Researcher: The target is a flowering-plant peptide-methionine (R)-S-oxide reductase: MGSSASSPETSGGGTLLSEEELRKRLTREQYYVTRQKGTERAFTGEYWNSKTKGTYHCVCCDTPLFESSTKFDSGTGWPSYYQPIGTSVKSKLDSSIVFMPRTEVLCAVCDAHLGHVFDDGPPPTGNRYCINSAALKLKVAESGA

The starting design is a 72-residue minibinder: QTLKEVVEEFLEDLKENAGGMVSKKQFENARKAFEKALKSGKSAAMIKQMMKLLQKHFNLDVSKYLEFLKNQ

Backbone model:
Amino acid sequence: MGSSASSPETSGGGTLLSEEELRKRLTREQYYVTRQKGTERAFTGEYWNSKTKGTYHCVCCDTPLFESSTKFDSGTGWPSYYQPIGTSVKSKLDSSIVFMPRTEVLCAVCDAHLGHVFDDGPPPTGNRYCINSAALKLKVAESGA
Amino acid sequence: QTLKEVVEEFLEDLKENAGGMVSKKQFENARKAFEKALKSGKSAAMIKQMMKLLQKHFNLDVSKYLEFLKNQ
């Protein structure tokens, strides 16, 4: 007898994992960043200096978000990309720091917090997507592996 | 060490440790906000609040600055 189940909210394309299921599957830092809008400390994430080729996926829903070919060295402690894959991310005004508004970047599928986007990036787009490593899982591009 | 000097030191730490999570324009806006706070009648209190807000969002170590402000 199921007496206590509230239906999870459905967001995009069927049933997504509940917050409780995400909490069980994600590390505390991954959950903090993606579901509680946290920011990892500079220079502590897995990917800030990675040059490994592959595709970076959302850690929550496995949507492909960034190709390694768009990753660049921004001189910062966070992985940076000049372009997302297609429409995999969306943007939203972030006024949480009243004197320094920013533009938040979210996974378009599951609303995971990814990071922020700035207009000081390199060609061809001029954009700098500054992303938390904890929101990403790299799928290495390796033939015959 | 004056409050103004402490704010300048904090802004350099912010630039070095959080500069990647902001643009140059956003950093300049933060500098201007701190300069405005320095001129206020409650400048130490306003500066403390602003540093704590930035600490929360960028995981900055602001303990030495907060200790200075405690003595103001």

Where do they meet?

Modeller: Binder Met21, in a loop, rests against target Thr39, Trp78 and Cys130, while that loop's backbone hydrogen-bonds to target Arg102 and Arg128. Binder helices 2 and 3 gather around a greasy target loop bearing Ile97, Phe99 and Met100. All structures and effects on binding here are computed, not measured. Each variant mutates the parent, meaning the best binder so far.

Researcher: Is the variant with Ala33 to Val, Leu54 to Asn and Asn59 to His predicted to bind better?

Modeller: No, predicted worse. In the parent, Ala33 and Leu54 share target Phe99, and the Asn59 backbone bonds to target Arg41. The variant cannot be placed reliably, so the cause is unclear.

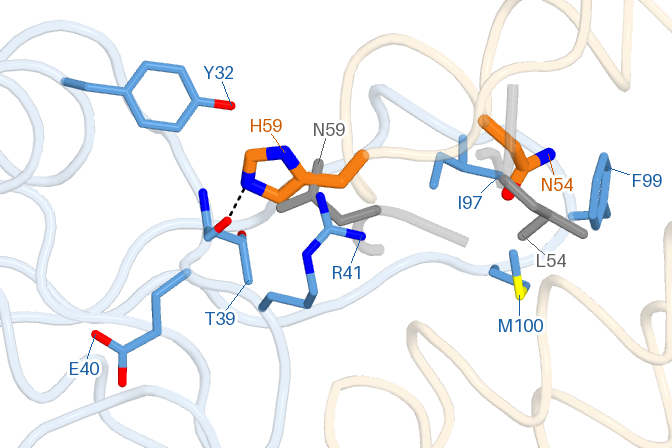
Asn59 to His and Leu54 to Asn near target Arg41, Ile97 and Phe99, with old side chains gray, new ones orange and target residues blue. These views use one predicted model apiece and draw its polar contacts as dashes; a bond that most other predictions lack is treated as absent in the text.

Researcher: After Ser23 to His, is binding more or less avid?

Modeller: Apparently neither; predicted binding is unchanged, so the parent stays. Serine only grazes the target from its loop, whereas histidine lies against target Phe118 and Asp120 and hydrogen-bonds to Asp119. Extra contacts need not bring a gain.

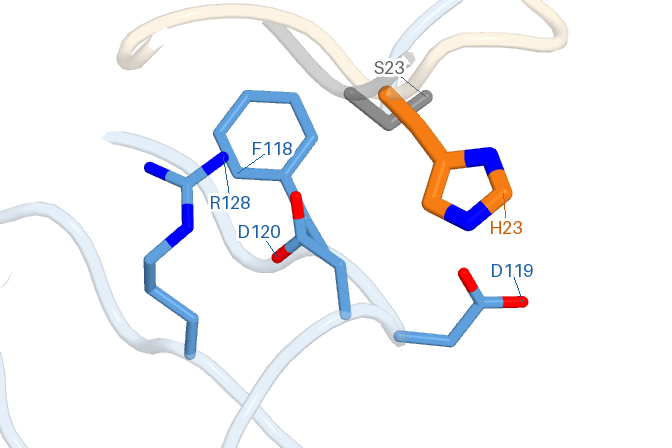
Ser23 to His beside target Phe118, Asp119 and Asp120.

Researcher: Is Gln26 to Asn worse than the parent?

Modeller: No, it is predicted to be better and becomes the parent. Both amides, on helix 2, touch target Met100 and hydrogen-bond to the target Pro101 backbone. The shorter one may let the binder sit more snugly, since its Ser23 now meets target Phe118.

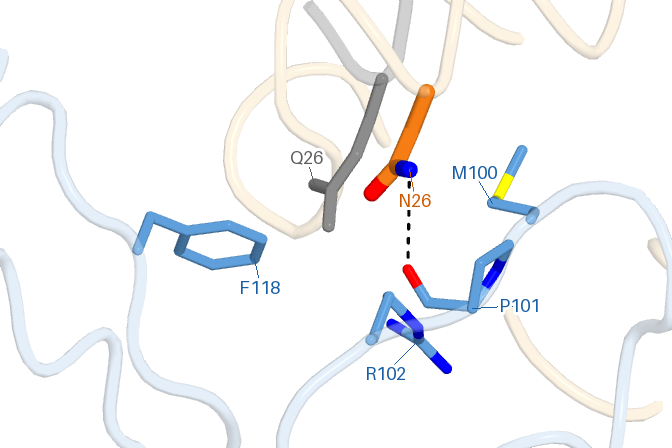
Gln26 to Asn beside target Met100 and Pro101.

Researcher: Do Asn17 to Asp, Ser23 to Thr, Ala30 to Thr and Leu54 to Pro together favour binding?

Modeller: They strongly disfavour predicted binding, and no dependable arrangement emerges. Leu54 touches target Ile97, Phe99 and Met100 in the parent. Proline lacks a backbone amide hydrogen and may disrupt helix 3 there, though the other mutations could contribute.

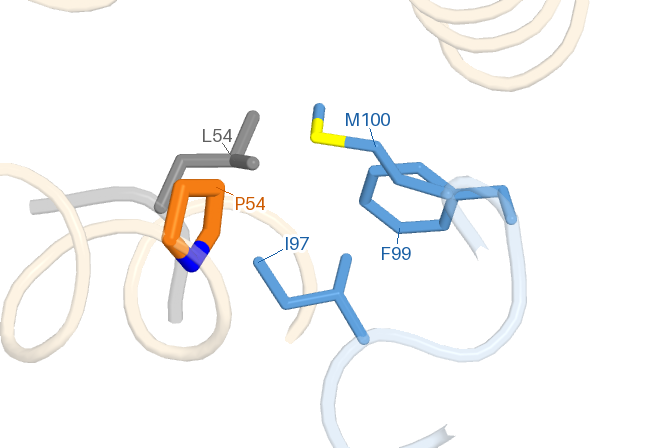
Leu54 to Pro near target Ile97, Phe99 and Met100.

Researcher: How does the variant with Asn26 to His, Asn29 to Phe and Leu53 to Phe compare?

Modeller: Its predicted affinity falls far short. Rings replace side chains facing target Pro101, Phe99 and Ile97, respectively. Crowding is plausible, but there is no trustworthy complex to show it.

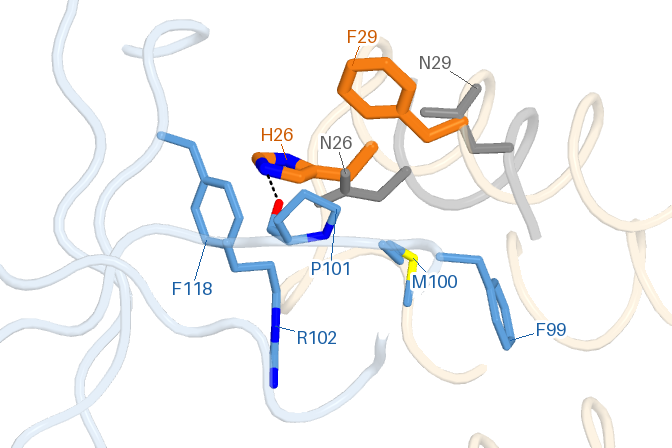
Asn26 to His and Asn29 to Phe near target Phe99, Met100 and Pro101.

Researcher: True or false: Ala18 to Met, Ala33 to Trp and Met50 to Phe together weaken binding.

Modeller: True, as modelled. Met18 reaches target Trp78, and both new rings keep contact with target Phe99. However, binder Ala30 and Leu54 lose Phe99, and Leu54 also loses target Ile97. The combined bulk may displace existing packing.

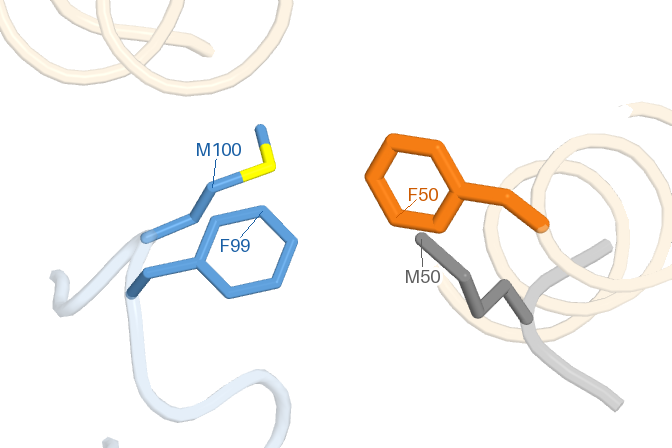
Met50 to Phe beside target Phe99 and Met100.

Researcher: Is the variant with Asn17 to Gln, Asn26 to Gln and Leu54 to Thr the better binder?

Modeller: No, predicted worse. Position 17 stays peripheral. Gln26 keeps its hydrogen bond but trades target Met100 for Arg102, while Thr54 retains only target Phe99. This fits the earlier preference for Asn26 without isolating it.

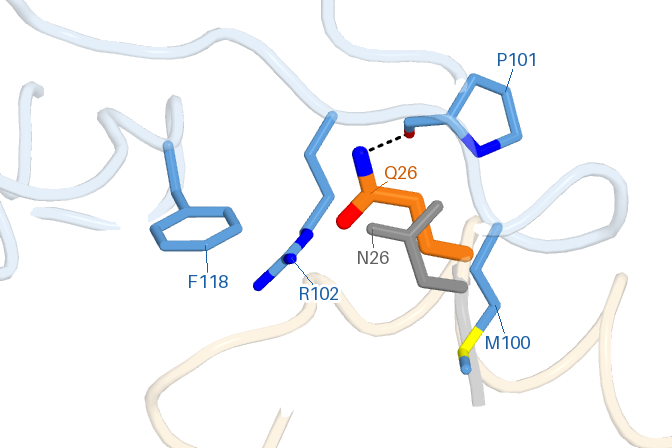
Asn26 to Gln near target Met100, Pro101 and Arg102.

Researcher: After Leu14 to Val, Asn26 to Val and Leu53 to His, does it bind more or less avidly?

Modeller: Less avidly, the prediction suggests. Val14 loses a faint contact with target Met100, and His53 still meets target Ile97. Val26 touches target Met100 and Arg102, but its side chain cannot hydrogen-bond to target Pro101, a likely cost.

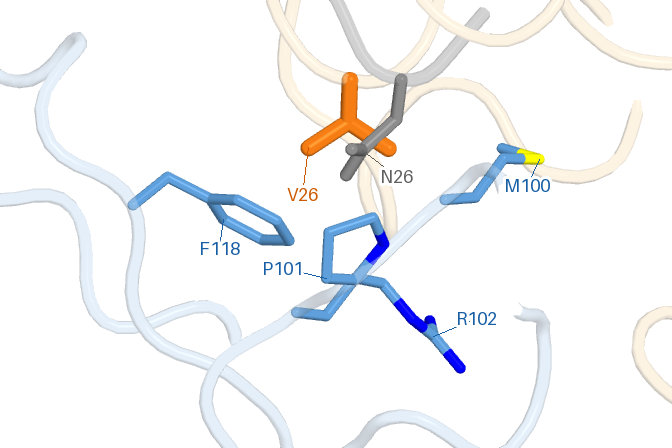
Asn26 to Val near target Met100, Pro101 and Arg102.

Researcher: Is the variant with Leu14 to Ile, Asn17 to His, Leu54 to Tyr and His57 to Leu worse?

Modeller: Yes, predicted far worse, with no credible placement. The parent's His57 touches target Ile97 and hydrogen-bonds to target Ser96. Leucine cannot make that bond, and tyrosine may crowd position 54, but neither explanation is tested alone.

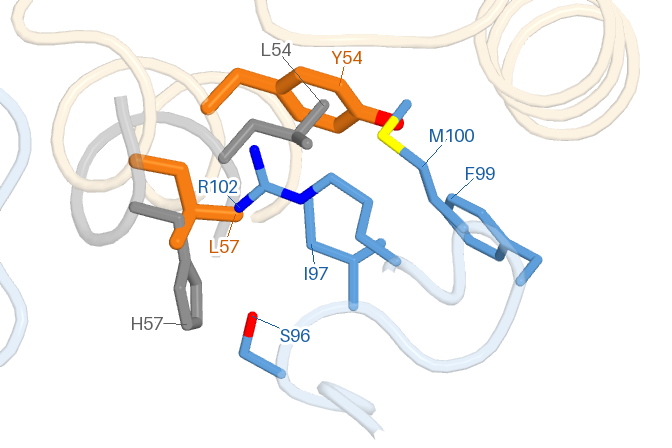
His57 to Leu and Leu54 to Tyr near target Ser96, Ile97 and Phe99.

Researcher: Do Leu14 to Lys, Ala18 to Pro, Leu54 to Ile and Asn59 to Arg favour or disfavour binding?

Modeller: They heavily disfavour it in the prediction. Arg59 engages target Thr39 and Trp78, but the binder shifts: Val22 and Asn26 lose their packing against target Met100, Ala30 leaves target Phe99, and Ile54 misses target Ile97. Lys14 and Pro18 make no lasting contact and might unsettle helix 1.

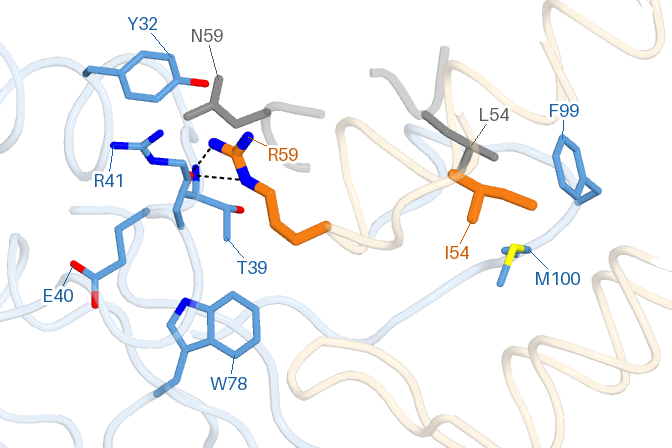
Leu54 to Ile and Asn59 to Arg near target Thr39, Trp78 and Phe99.

Researcher: How does the variant with Ala33 to Gly, Gln49 to Lys, Met50 to Phe and Phe58 to Leu compare?

Modeller: It outperforms the parent in predicted affinity and replaces it. Leu58 keeps target Ile97 but gives up Met100 and Arg102. Phe50 meets target Phe99, Gly33 and Lys49 make no stable contact, and binder Asn59 gains a bond to the target Thr39 backbone. Phe50 also appears in a losing variant, alongside Trp33, so the distribution of bulk may be what matters.

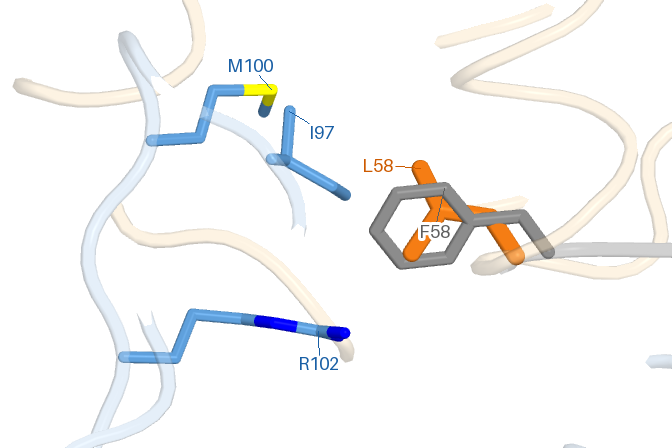
Phe58 to Leu near target Ile97, Met100 and Arg102.

Researcher: True or false: Asn17 to Gln, Phe50 to Met, Leu58 to Phe and Val62 to Ala together loosen binding.

Modeller: True, by a large predicted margin. Met50 still touches target Phe99 and Phe58 regains target Met100 and Arg102, so contacts don't explain it. Gln17 is peripheral and Ala62 is off the interface. The reversal hints that Phe50 with Leu58 is useful, without proving it.

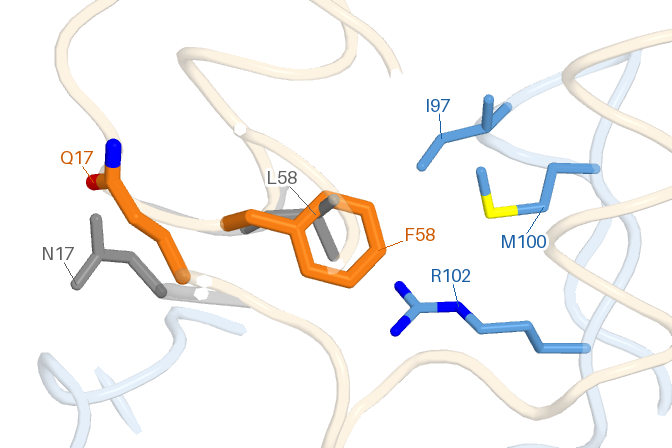
Leu58 to Phe and Asn17 to Gln, with target Ile97, Met100 and Arg102.

Researcher: Is the variant with Phe27 to Leu, Leu53 to Glu and Leu54 to Ser predicted to bind better?

Modeller: Yes, predicted better, and all three carry forward. Glu53 still lies against target Ile97 and adds a hydrogen bond to the target Val98 backbone. Leu27 and Ser54 only brush the target, but binder Leu14 settles onto target Met100, and binder Phe34 and Met46 onto target Phe99. Either the bond or the repacking could be responsible.

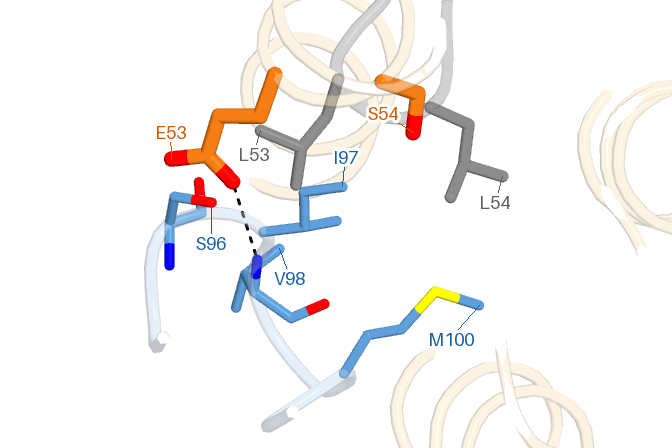
Leu53 to Glu and Leu54 to Ser near target Ile97, Val98 and Met100.

Researcher: After Asn17 to Gln alone, is binding more or less avid?

Modeller: Neither, by prediction, so Asn17 stays. Both amides skim target Ala42 and Trp78. A new backbone bond between binder His57 and target Thr39 brings no evident benefit.

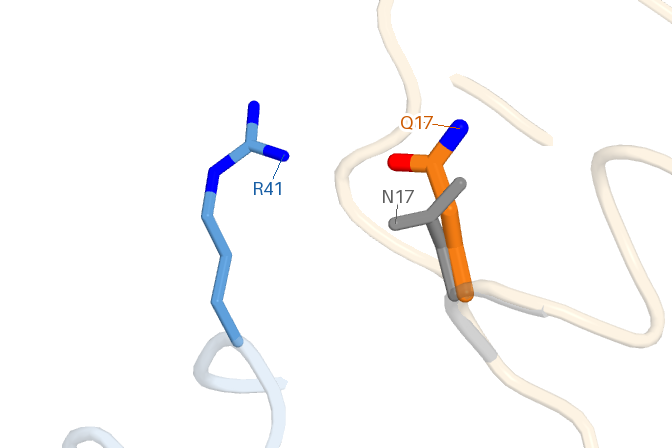
Asn17 to Gln near target Arg41.

Researcher: Is the variant with Val22 to Ile, Asn26 to Gln, Met46 to Ala and Glu53 to Asn worse?

Modeller: Yes, it is predicted worse. Ile22 and Gln26 add packing against target Met100 and Arg102, respectively, but Ala46 loses target Phe99. Asn53 bonds to the target backbone at Ser96 instead of Val98, and both it and binder His57 release target Ile97. Poorer coverage of that loop may outweigh the additions.

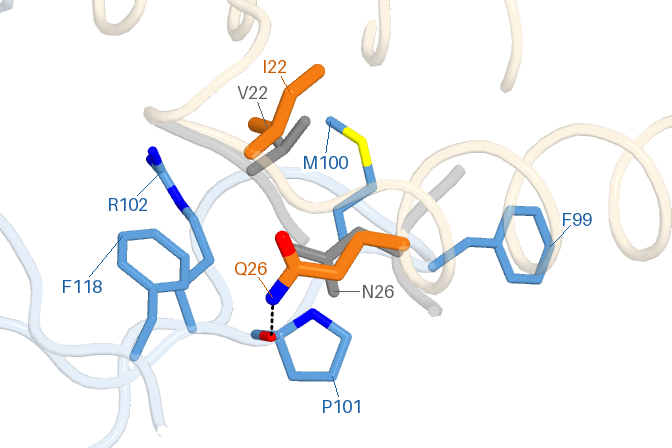
Asn26 to Gln and Val22 to Ile near target Met100, Pro101 and Arg102.

Researcher: Do Ser43 to Ala, Ile47 to Leu and Gln55 to Lys favour binding?

Modeller: They favour predicted binding, giving a new parent. None of the old side chains holds the target, and of the new ones only Lys55 grazes it, at Tyr32. Elsewhere, binder Met46 gains target Val98, and binder His57 bonds backbone to backbone with target Thr39. Alanine and leucine suit helices better than serine and isoleucine, so a steadier helix 3 is one possible reason.

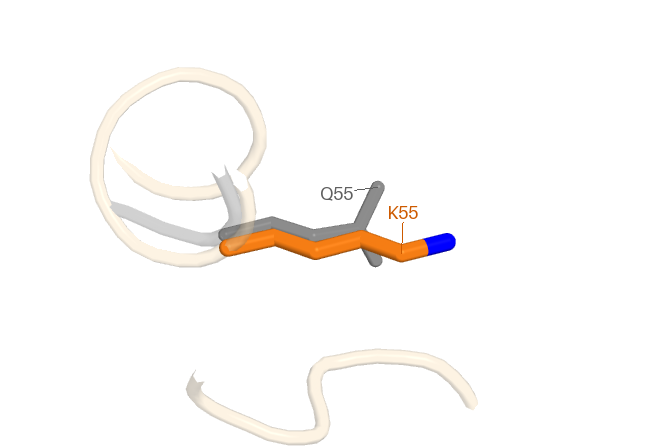
Gln55 to Lys, with no target residue close enough to draw.

Researcher: How does the variant with Gly33 to Ala, Glu53 to Asp and Leu66 to Val compare?

Modeller: It falls far short in predicted affinity. Asp53 keeps target Ile97 but loses the Val98 backbone bond, perhaps for lack of reach. Ala33 gains target Phe99 as binder Phe34 loses it, and the contacts just gained by binder Met46 and His57 disappear. Val66 is off the interface, though it could affect the fold.

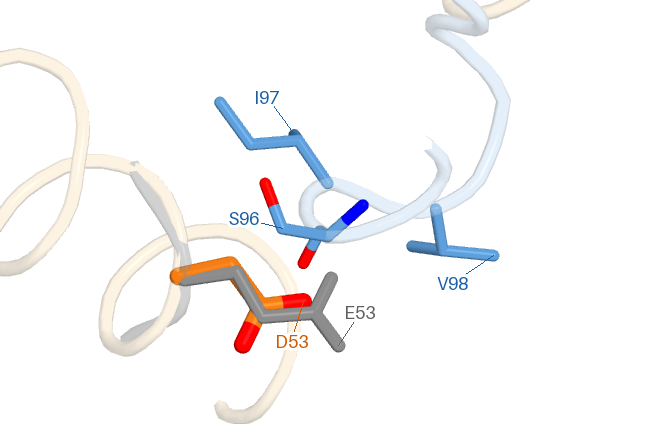
Glu53 to Asp near target Ser96, Ile97 and Val98.

Researcher: Which design is best overall?

Modeller: The current parent, predicted to bind far better than the start. It carries Asn26, Leu27, Gly33, Ala43, Leu47, Lys49, Phe50, Glu53, Ser54, Lys55 and Leu58: QTLKEVVEEFLEDLKENAGGMVSKKNLENARKGFEKALKSGKAAAMLKKFMKESKKHLNLDVSKYLEFLKNQ

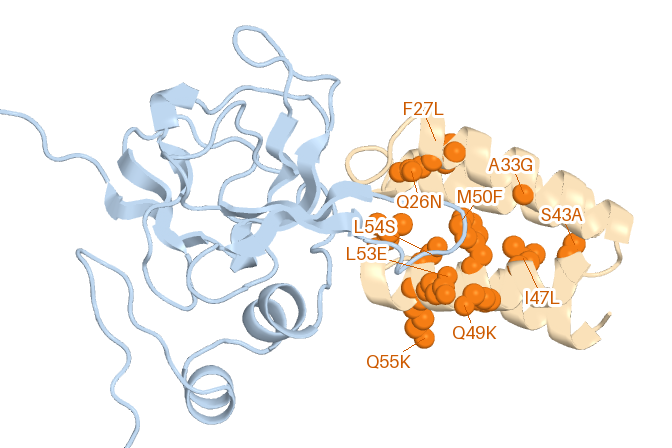
The final complex, with the target pale blue, the binder pale orange and side chains that differ from the start as orange spheres.

Researcher: What does this target want from a binder?

Modeller: The predictions favour a largely hydrophobic cradle for the target loop from Ile97 to Met100, built from binder Leu14, Ala30, Phe34, Met46, Phe50 and Leu58. Binder Met21 remains against target Trp78, although no variant tests it.

They also favour polar side chains that reach the target's backbone: binder Asn26 to Pro101, Glu53 to Val98, His57 to Lys37 and Asn59 to Thr39. Length appears to matter, with a short amide at 26 and a longer acid at 53, but only Asn26's advantage is isolated.

On the weaker evidence of combined mutations, they favour keeping binder positions 33 and 54 small, with glycine and serine, and using good helix formers at 43 and 47. They argue against proline within helices, adding several rings at once around the target loop, and gaining new contacts at the expense of that loop's packing.